# Side-chain changes in a minibinder against single-stranded DNA-binding protein

The target is single-stranded DNA-binding protein.

Target sequence: MNALKNKVQLIGNLGQDPEIVNMDNGNKLAKFSIATTETYKNAQGERVDDTQWHNVVAWGKTAEIVENYLTKGKQVAVEGKLTHRSYETKEGEKRYITEVRCNELLMLGK

Starting binder sequence: GLSPREVVREARRRAAEAFGRSQQRLARELGLAPVDEEAAAEMFLDFVSEEVIERLLDAGVDAFEEYVGPAATDEIEVFREFYEEYERARR

Structure prediction before any mutation:
Amino acid sequence: MNALKNKVQLIGNLGQDPEIVNMDNGNKLAKFSIATTETYKNAQGERVDDTQWHNVVAWGKTAEIVENYLTKGKQVAVEGKLTHRSYETKEGEKRYITEVRCNELLMLGK
Amino acid sequence: GLSPREVVREARRRAAEAFGRSQQRLARELGLAPVDEEAAAEMFLDFVSEEVIERLLDAGVDAFEEYVGPAATDEIEVFREFYEEYERARR
Repeated sequence: MNALKNKVQLIGNLGQDPEIVNMDNGNKLAKFSIATTETYKNAQGERVDDTQWHNVVAWGKTAEIVENYLTKGKQVAVEGKLTHRSYETKEGEKRYITEVRCNELLMLGK
Repeated sequence: GLSPREVVREARRRAAEAFGRSQQRLARELGLAPVDEEAAAEMFLDFVSEEVIERLLDAGVDAFEEYVGPAATDEIEVFREFYEEYERARR
């Protein structure tokens, strides 16, 4: 039995330095995005990059790793699950966000 | 038996080793280059202090599971073993 019902694996590069939030209860949250890029040839034979951005959130020990080791451009492997939530802006607009809740993270490269 | 301080120290060391194994397992599952398990364990020790471990031992296994994540089963098993030792040493 495993988590195949909701399992995400991504390998990509950070687009910006992570955002770190230290909660009042001592817990830590890290937010970052990673880019995954696929390269293919279109009908004209031209190389085209398809880049997708993925919001990632990490808590606890993983958030501490993110804070101490991850910066813009760093390549990582993320294993986690897909989550969806909504919220309202101050202007009353409902916004939807999809995030990968990171369970494990592996720093790659260099 | 170990004193409470010795339990904290040993629990931390064992959790770091379990973290290293978890990192290697992830690398293997993804078909990536092998991870240096000792270097990963040392990284864990860099930001998981004895004070953090002591706080988690005081709070219990559920708090530790929340800290490392439910998928970190090796770390949680190690922690549960030392939680029982810690409780015994404090009595």

All structures and all shifts in binding described here come from computation, and none has been measured.

## 1. Y67D

What happens when aspartate replaces the tyrosine at position 67, in the binder's fourth helix?

Result: The mutant ranks far lower than the starting design. Y67 rests against the target's G60, K61 and E64, with a hydrogen bond to E64 and another between its backbone and that of K61. The mutant cannot be placed reliably on the target, but aspartate would remove the ring and bring a negative charge toward E64, which may explain the loss.

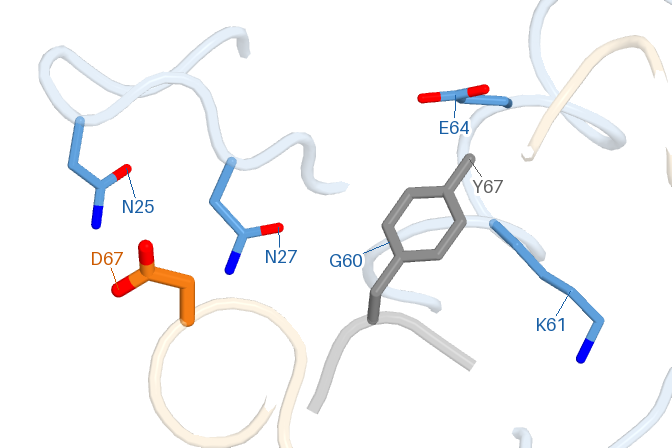
Y67D laid onto the earlier pose near target G60, K61 and E64, with the old side chain gray, the new one orange and target residues blue. These views use one predicted model apiece and draw its polar contacts as dashes; the description keeps to bonds found in a majority of the models.

## 2. M43L

Can leucine stand in for M43 in the binder's second helix?

Result: M43L is a much poorer predicted binder. Methionine lies against the target's Y69 and M107, and with leucine no trustworthy complex emerges. Both are hydrophobic, so the likely issue is shape: a shorter, branched side chain may not reach where the flexible methionine does.

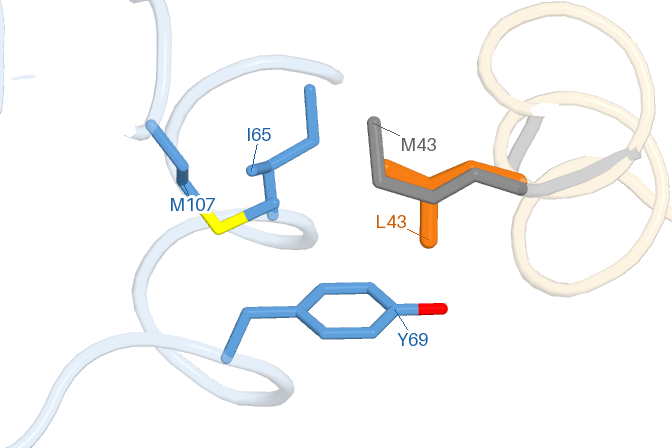
M43L laid onto the earlier pose, with target I65, Y69 and M107.

## 3. F47W

How does the binder respond to a larger ring at position 47 of helix 2?

Result: F47W is expected to reduce affinity sharply. Phenylalanine meets E64, I65 and Y69 on a target helix, whereas the mutant's placement is uncertain. Tryptophan may be too bulky to fit between the two helices.

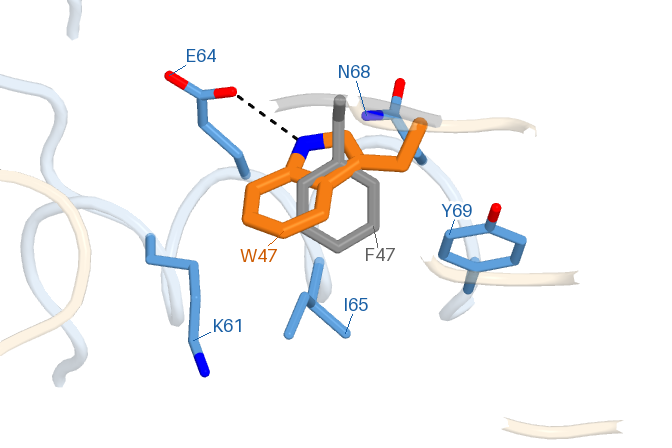
F47W beside target K61, E64, I65, N68 and Y69.

## 4. V52T

Does it matter if V52, in binder helix 3, becomes the similarly shaped but more polar threonine?

Result: V52T ranks higher and is carried forward as the best design so far. Neither side chain keeps a contact with the target. Elsewhere, binder E75 gains a salt bridge to target K61, binder V68 loses its backbone hydrogen bond to that lysine, and binder E29 comes near the like-charged target E79. The effect may be indirect, since contacts at position 52 do not explain it.

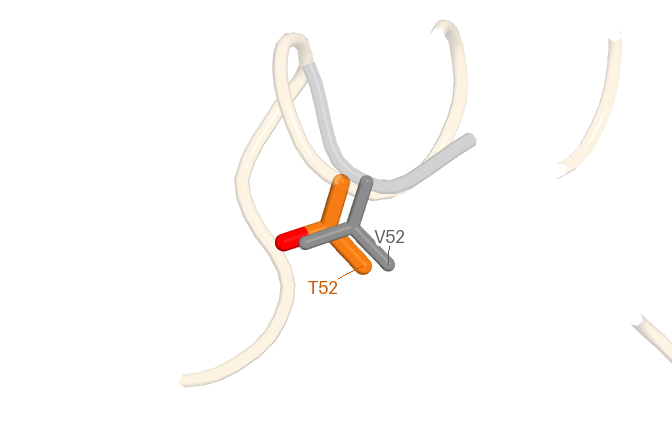
V52T, with no target residue near enough to be drawn.

## 5. F44W

What does tryptophan do in place of F44 in binder helix 2?

Result: This mutant is a poorer predicted binder than the best design so far. Either ring only grazes the target's K61, but with tryptophan the binder's F47 stops packing against that lysine. The extra bulk may disturb its neighbour one helical turn away.

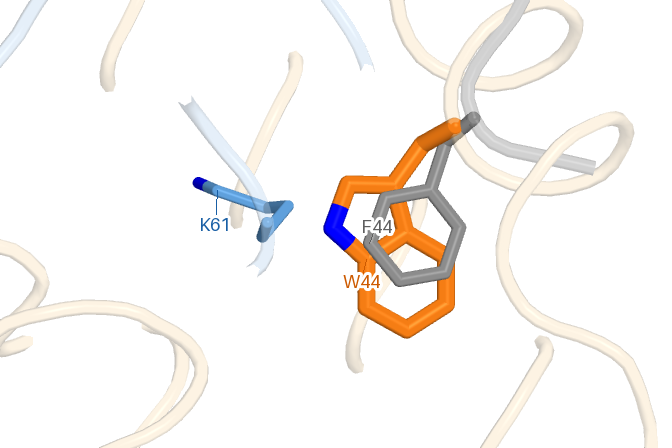
F44W next to target K61.

## 6. L32Y

How does tyrosine fare at L32, in the loop after the binder's first helix?

Result: Predicted binding falls steeply with L32Y. Leucine nestles against the target's I11 and L108, and the mutant has no dependable bound arrangement. That hydrophobic patch probably suits a compact aliphatic group better than a long ring with a polar tip.

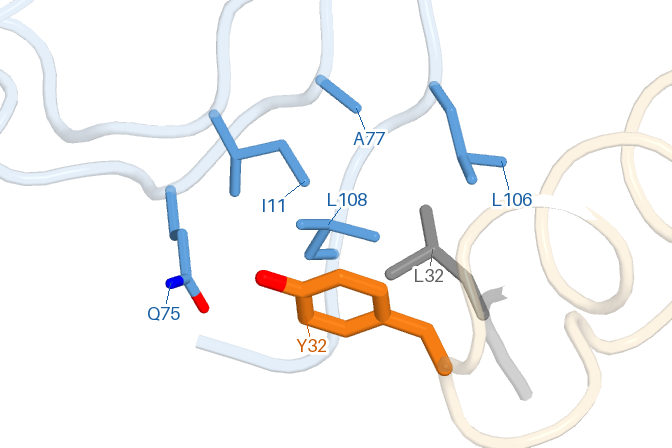
L32Y among target I11, Q75, A77, L106 and L108.

## 7. E29R

What follows from reversing the charge at position 29 in binder helix 1?

Result: E29R is a better predicted binder and joins V52T in the best design so far. Glutamate sits near the target's negative E79, while arginine forms salt bridges with both E79 and E104. Turning repulsion into attraction appears to outweigh arginine's closeness to the target's positive K7. Packing also shifts: binder L26, V35 and A71 pick up target L105, L106 and E104 respectively, and binder Q23 loses touch with L106.

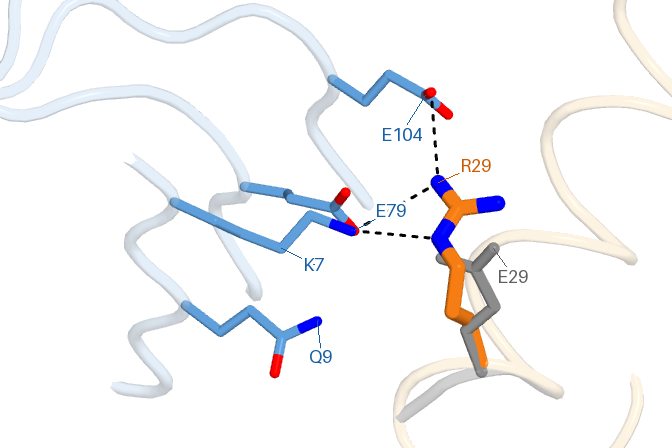
E29R with target K7, Q9, E79 and E104.

## 8. Q23R

What about another arginine in the same helix, replacing Q23?

Result: Q23R ranks far below the best design so far. Glutamine hydrogen-bonds to the backbone of target L105. Arginine keeps that bond, touches L106 and forms a salt bridge with E104, but it also approaches the target's positive K61. Meanwhile binder L26 loses its packing against target E79, L105 and L106. The repulsion and lost packing plausibly cost more than the new salt bridge returns.

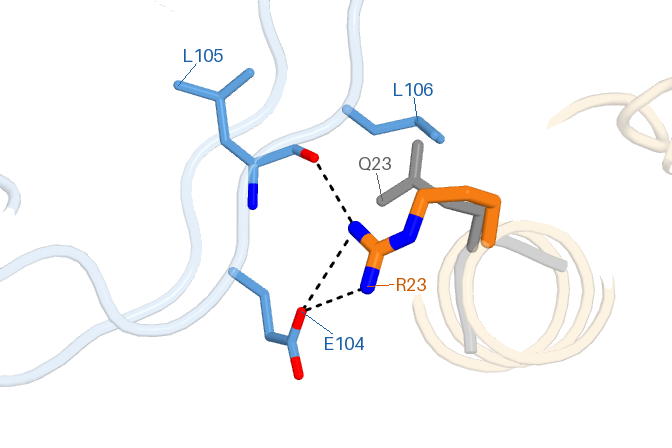
Q23R beside target E104, L105 and L106.

## 9. D46I

How does a hydrophobic isoleucine compare with D46 in binder helix 2?

Result: A large drop in affinity is expected for D46I. Aspartate only brushes the target's Y69, and the mutant gives no reliable complex, so the contacts leave the size of the loss unexplained. A branched, nonpolar side chain may be ill suited to this edge of the interface.

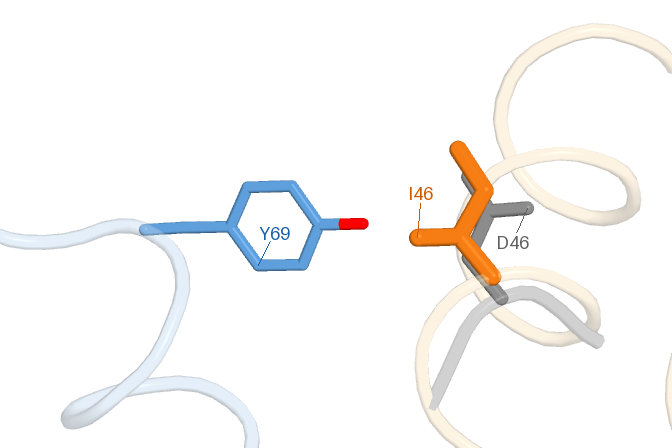
D46I near target Y69.

## 10. F47S

What if the binder's F47 shrinks to serine?

Result: F47S is expected to enhance affinity, and it is kept along with V52T and E29R. Phenylalanine at this stage touches target K61, E64 and I65. Serine still meets the last two and adds a hydrogen bond to N68. Next door, binder D46 gains a backbone hydrogen bond to N68 and packs against Y69. Farther off, binder Q23 regains target L106, while binder L26 and V35 give up some packing.

Taken with the loss for tryptophan, this suggests that a small polar residue lets helix 2 settle more snugly against the target helix.

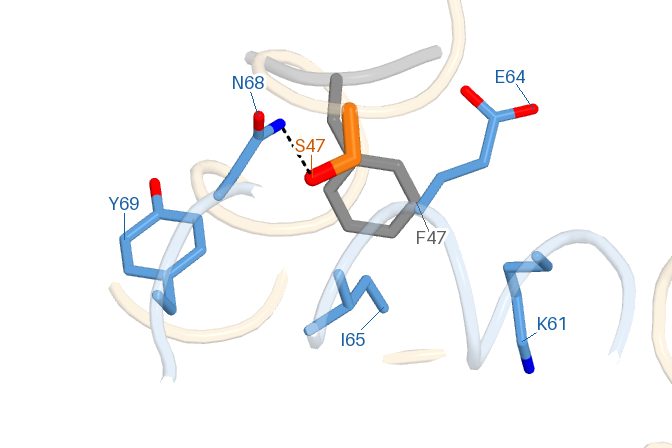
F47S facing target K61, E64, I65, N68 and Y69.

## 11. A71D

Does a negative charge at A71, in a binder loop, alter the ranking?

Result: A71D ranks about level with the best design so far and is not kept. Alanine leans on the target's E104, whereas aspartate hardly reaches N103 and E104, and the salt bridge from binder E75 to target K61 disappears. Neither lost contact seems essential.

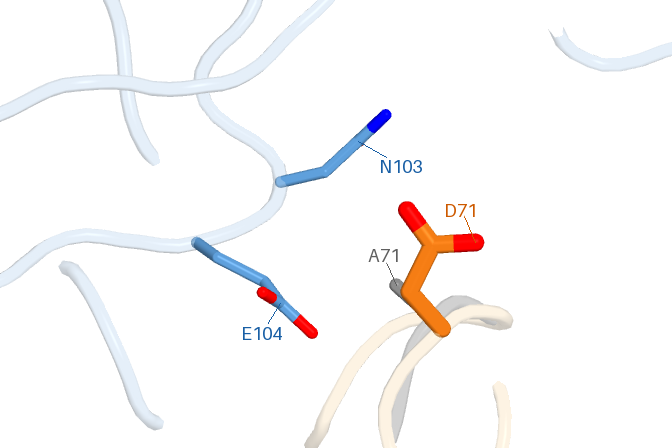
A71D near target N103 and E104.

## 12. Y67S

How does a small, uncharged serine do at the binder's Y67?

Result: Y67S is a poorer predicted binder. The tyrosine's packing and hydrogen bonds around target G60, K61 and E64 vanish, and serine only skims R101 and N103. Binder F19 and V68 let go of K61, and binder A71 leaves E104. New packing by binder L26, M43 and V48 apparently fails to compensate, in what looks like a shifted binding position.

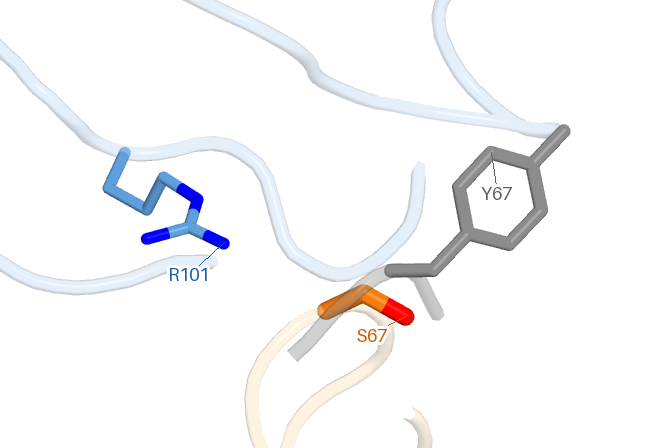
Y67S near target R101, with the old binder laid onto the new pose.

## 13. D46E

What comes of lengthening the binder's D46 to glutamate?

Result: Predicted binding is essentially unchanged, and aspartate stays. Both residues make a backbone hydrogen bond to target N68 and a hydrogen bond to Y69, though glutamate no longer packs against Y69. Given the earlier isoleucine mutant, polar character seems to matter more here than length.

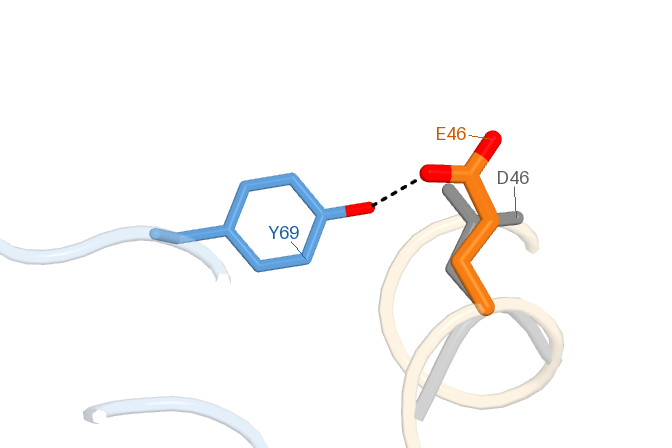
D46E beside target Y69.

## 14. F44E

Can glutamate take the place of the binder's F44, next to a target lysine?

Result: F44E ranks about the same and is not carried forward. Phenylalanine now rests on target K61. Glutamate keeps that contact and adds a salt bridge, and binder V48 also reaches the lysine. The charge pair may earn little more than it costs to draw both groups away from water.

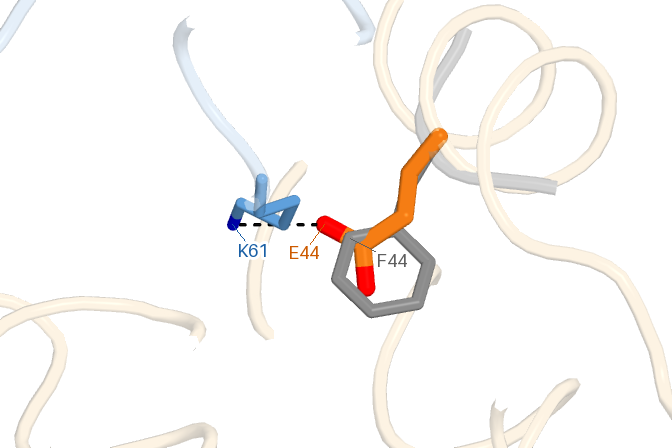
F44E with target K61.

## 15. Y67T

How does threonine, a methyl group larger than serine, fare at binder position 67?

Result: Y67T is expected to reduce affinity. A backbone hydrogen bond to target N27 replaces the tyrosine's contacts with G60, K61 and E64. As with serine, binder F19, V68 and A71 lose packing, this time with gains at L26, M43 and S47. The repeated pattern suggests that the tyrosine helps set the binder's orientation.

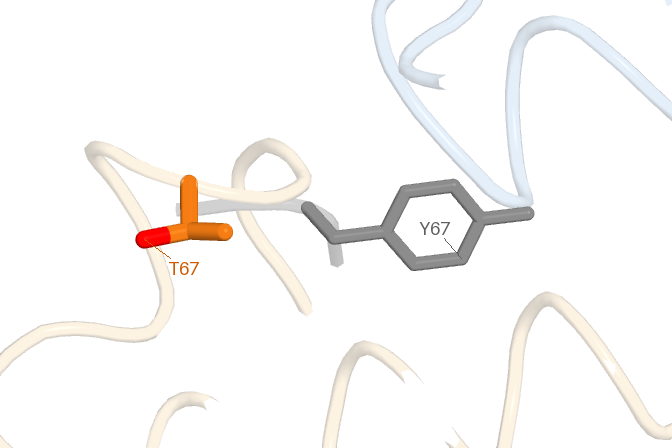
Y67T with the old binder laid onto the new pose and no target residue close enough to draw.

## 16. A72E

What is the effect of glutamate at the binder's loop position A72?

Result: A72E is neither a better nor a poorer predicted binder, so alanine remains. Alanine makes only glancing contact with target K61. Glutamate forms a salt bridge with it but also comes near the target's negative E104, and the two effects may cancel.

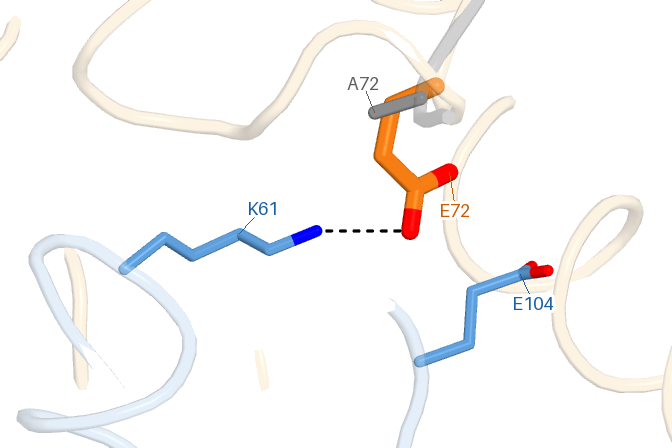
A72E with target K61 and E104.

## 17. F44A

What happens when the ring of the binder's F44 is removed altogether?

Result: F44A leaves the ranking about where it is and is not adopted. Alanine scarcely reaches target K61, binder V48 comes into contact with that lysine, and binder A71 loses target E104. The ring appears dispensable, since only the larger tryptophan lowers the ranking among the changes tried here.

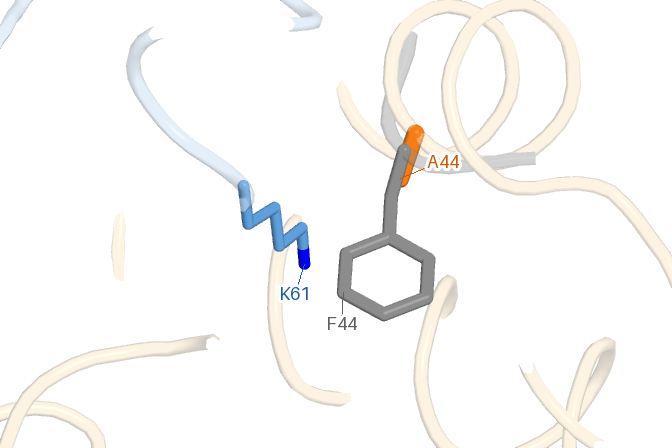
F44A near target K61.

## 18. E66D

Does shortening E66 to aspartate in binder helix 4 make a difference?

Result: No real change in affinity is expected, and glutamate is retained. It has only a marginal contact with target N27, and aspartate has no lasting contact. The position probably contributes little to the interface.

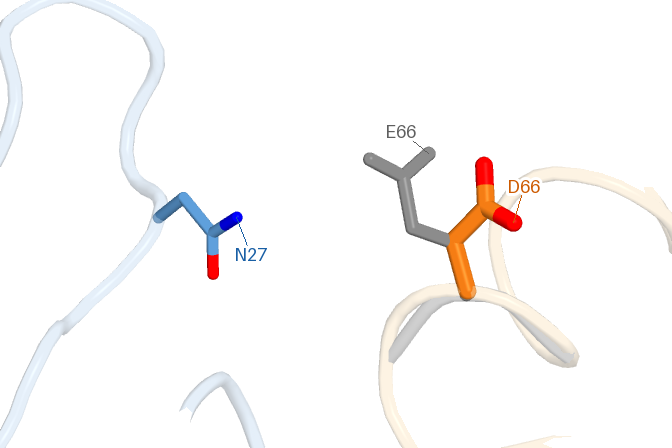
E66D near target N27.

## 19. A71T

What does threonine bring to the binder's loop position 71?

Result: A71T ties roughly with the best design so far and is left out. A hydrogen bond to target E104 replaces alanine's packing there, while binder R29 loses its salt bridge to the same glutamate. One polar interaction seems to be traded for another.

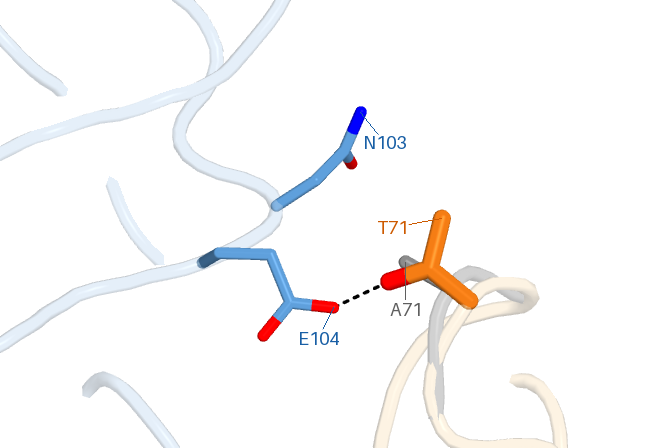
A71T beside target N103 and E104.

## The best design and what the target favors

The best design overall carries E29R/F47S/V52T. It is a far better predicted binder than the start, and its interface is modelled with confidence.

Final binder sequence: GLSPREVVREARRRAAEAFGRSQQRLARRLGLAPVDEEAAAEMFLDSVSEETIERLLDAGVDAFEEYVGPAATDEIEVFREFYEEYERARR

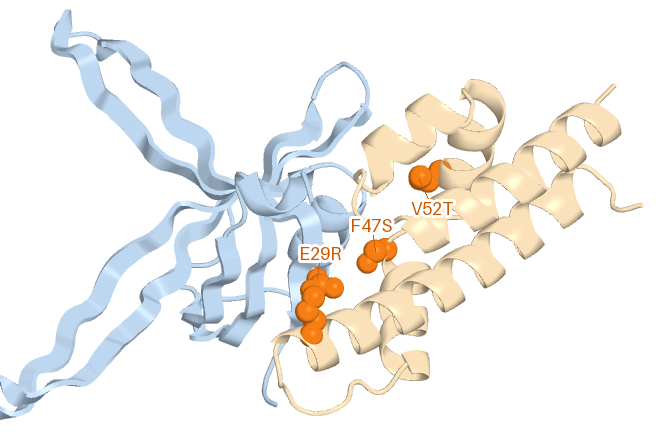
The whole final complex, with the target pale blue, the binder pale orange and the side chains of E29R/F47S/V52T as orange spheres.

Along the target's helix, the predictions favor tyrosine at binder position 67, where it combines packing with hydrogen bonds to K61 and E64. Aspartate, serine and threonine all rank lower there. Binder F19 covers target K61 and I65, and position 43 prefers methionine to leucine against target Y69 and M107. Position 47 does best with a small polar serine that reaches target N68, and position 46 accepts either acidic residue.

Along the target's strands, the predictions favor arginine at binder position 29, facing E79 and E104, and neutral glutamine at 23, bonded to the backbone of L105. Binder leucines 26, 30 and 32 supply the packing on this side. Away from the interface, threonine is preferred to valine at 52 for reasons that remain unclear.

The changes to avoid are larger rings at binder positions 44 and 47, tyrosine at 32, isoleucine at 46 and arginine at 23. Extra polar contacts from positions 44, 71 and 72 bring no predicted gain, so a new salt bridge or hydrogen bond is best judged together with the charges around it and the contacts it displaces.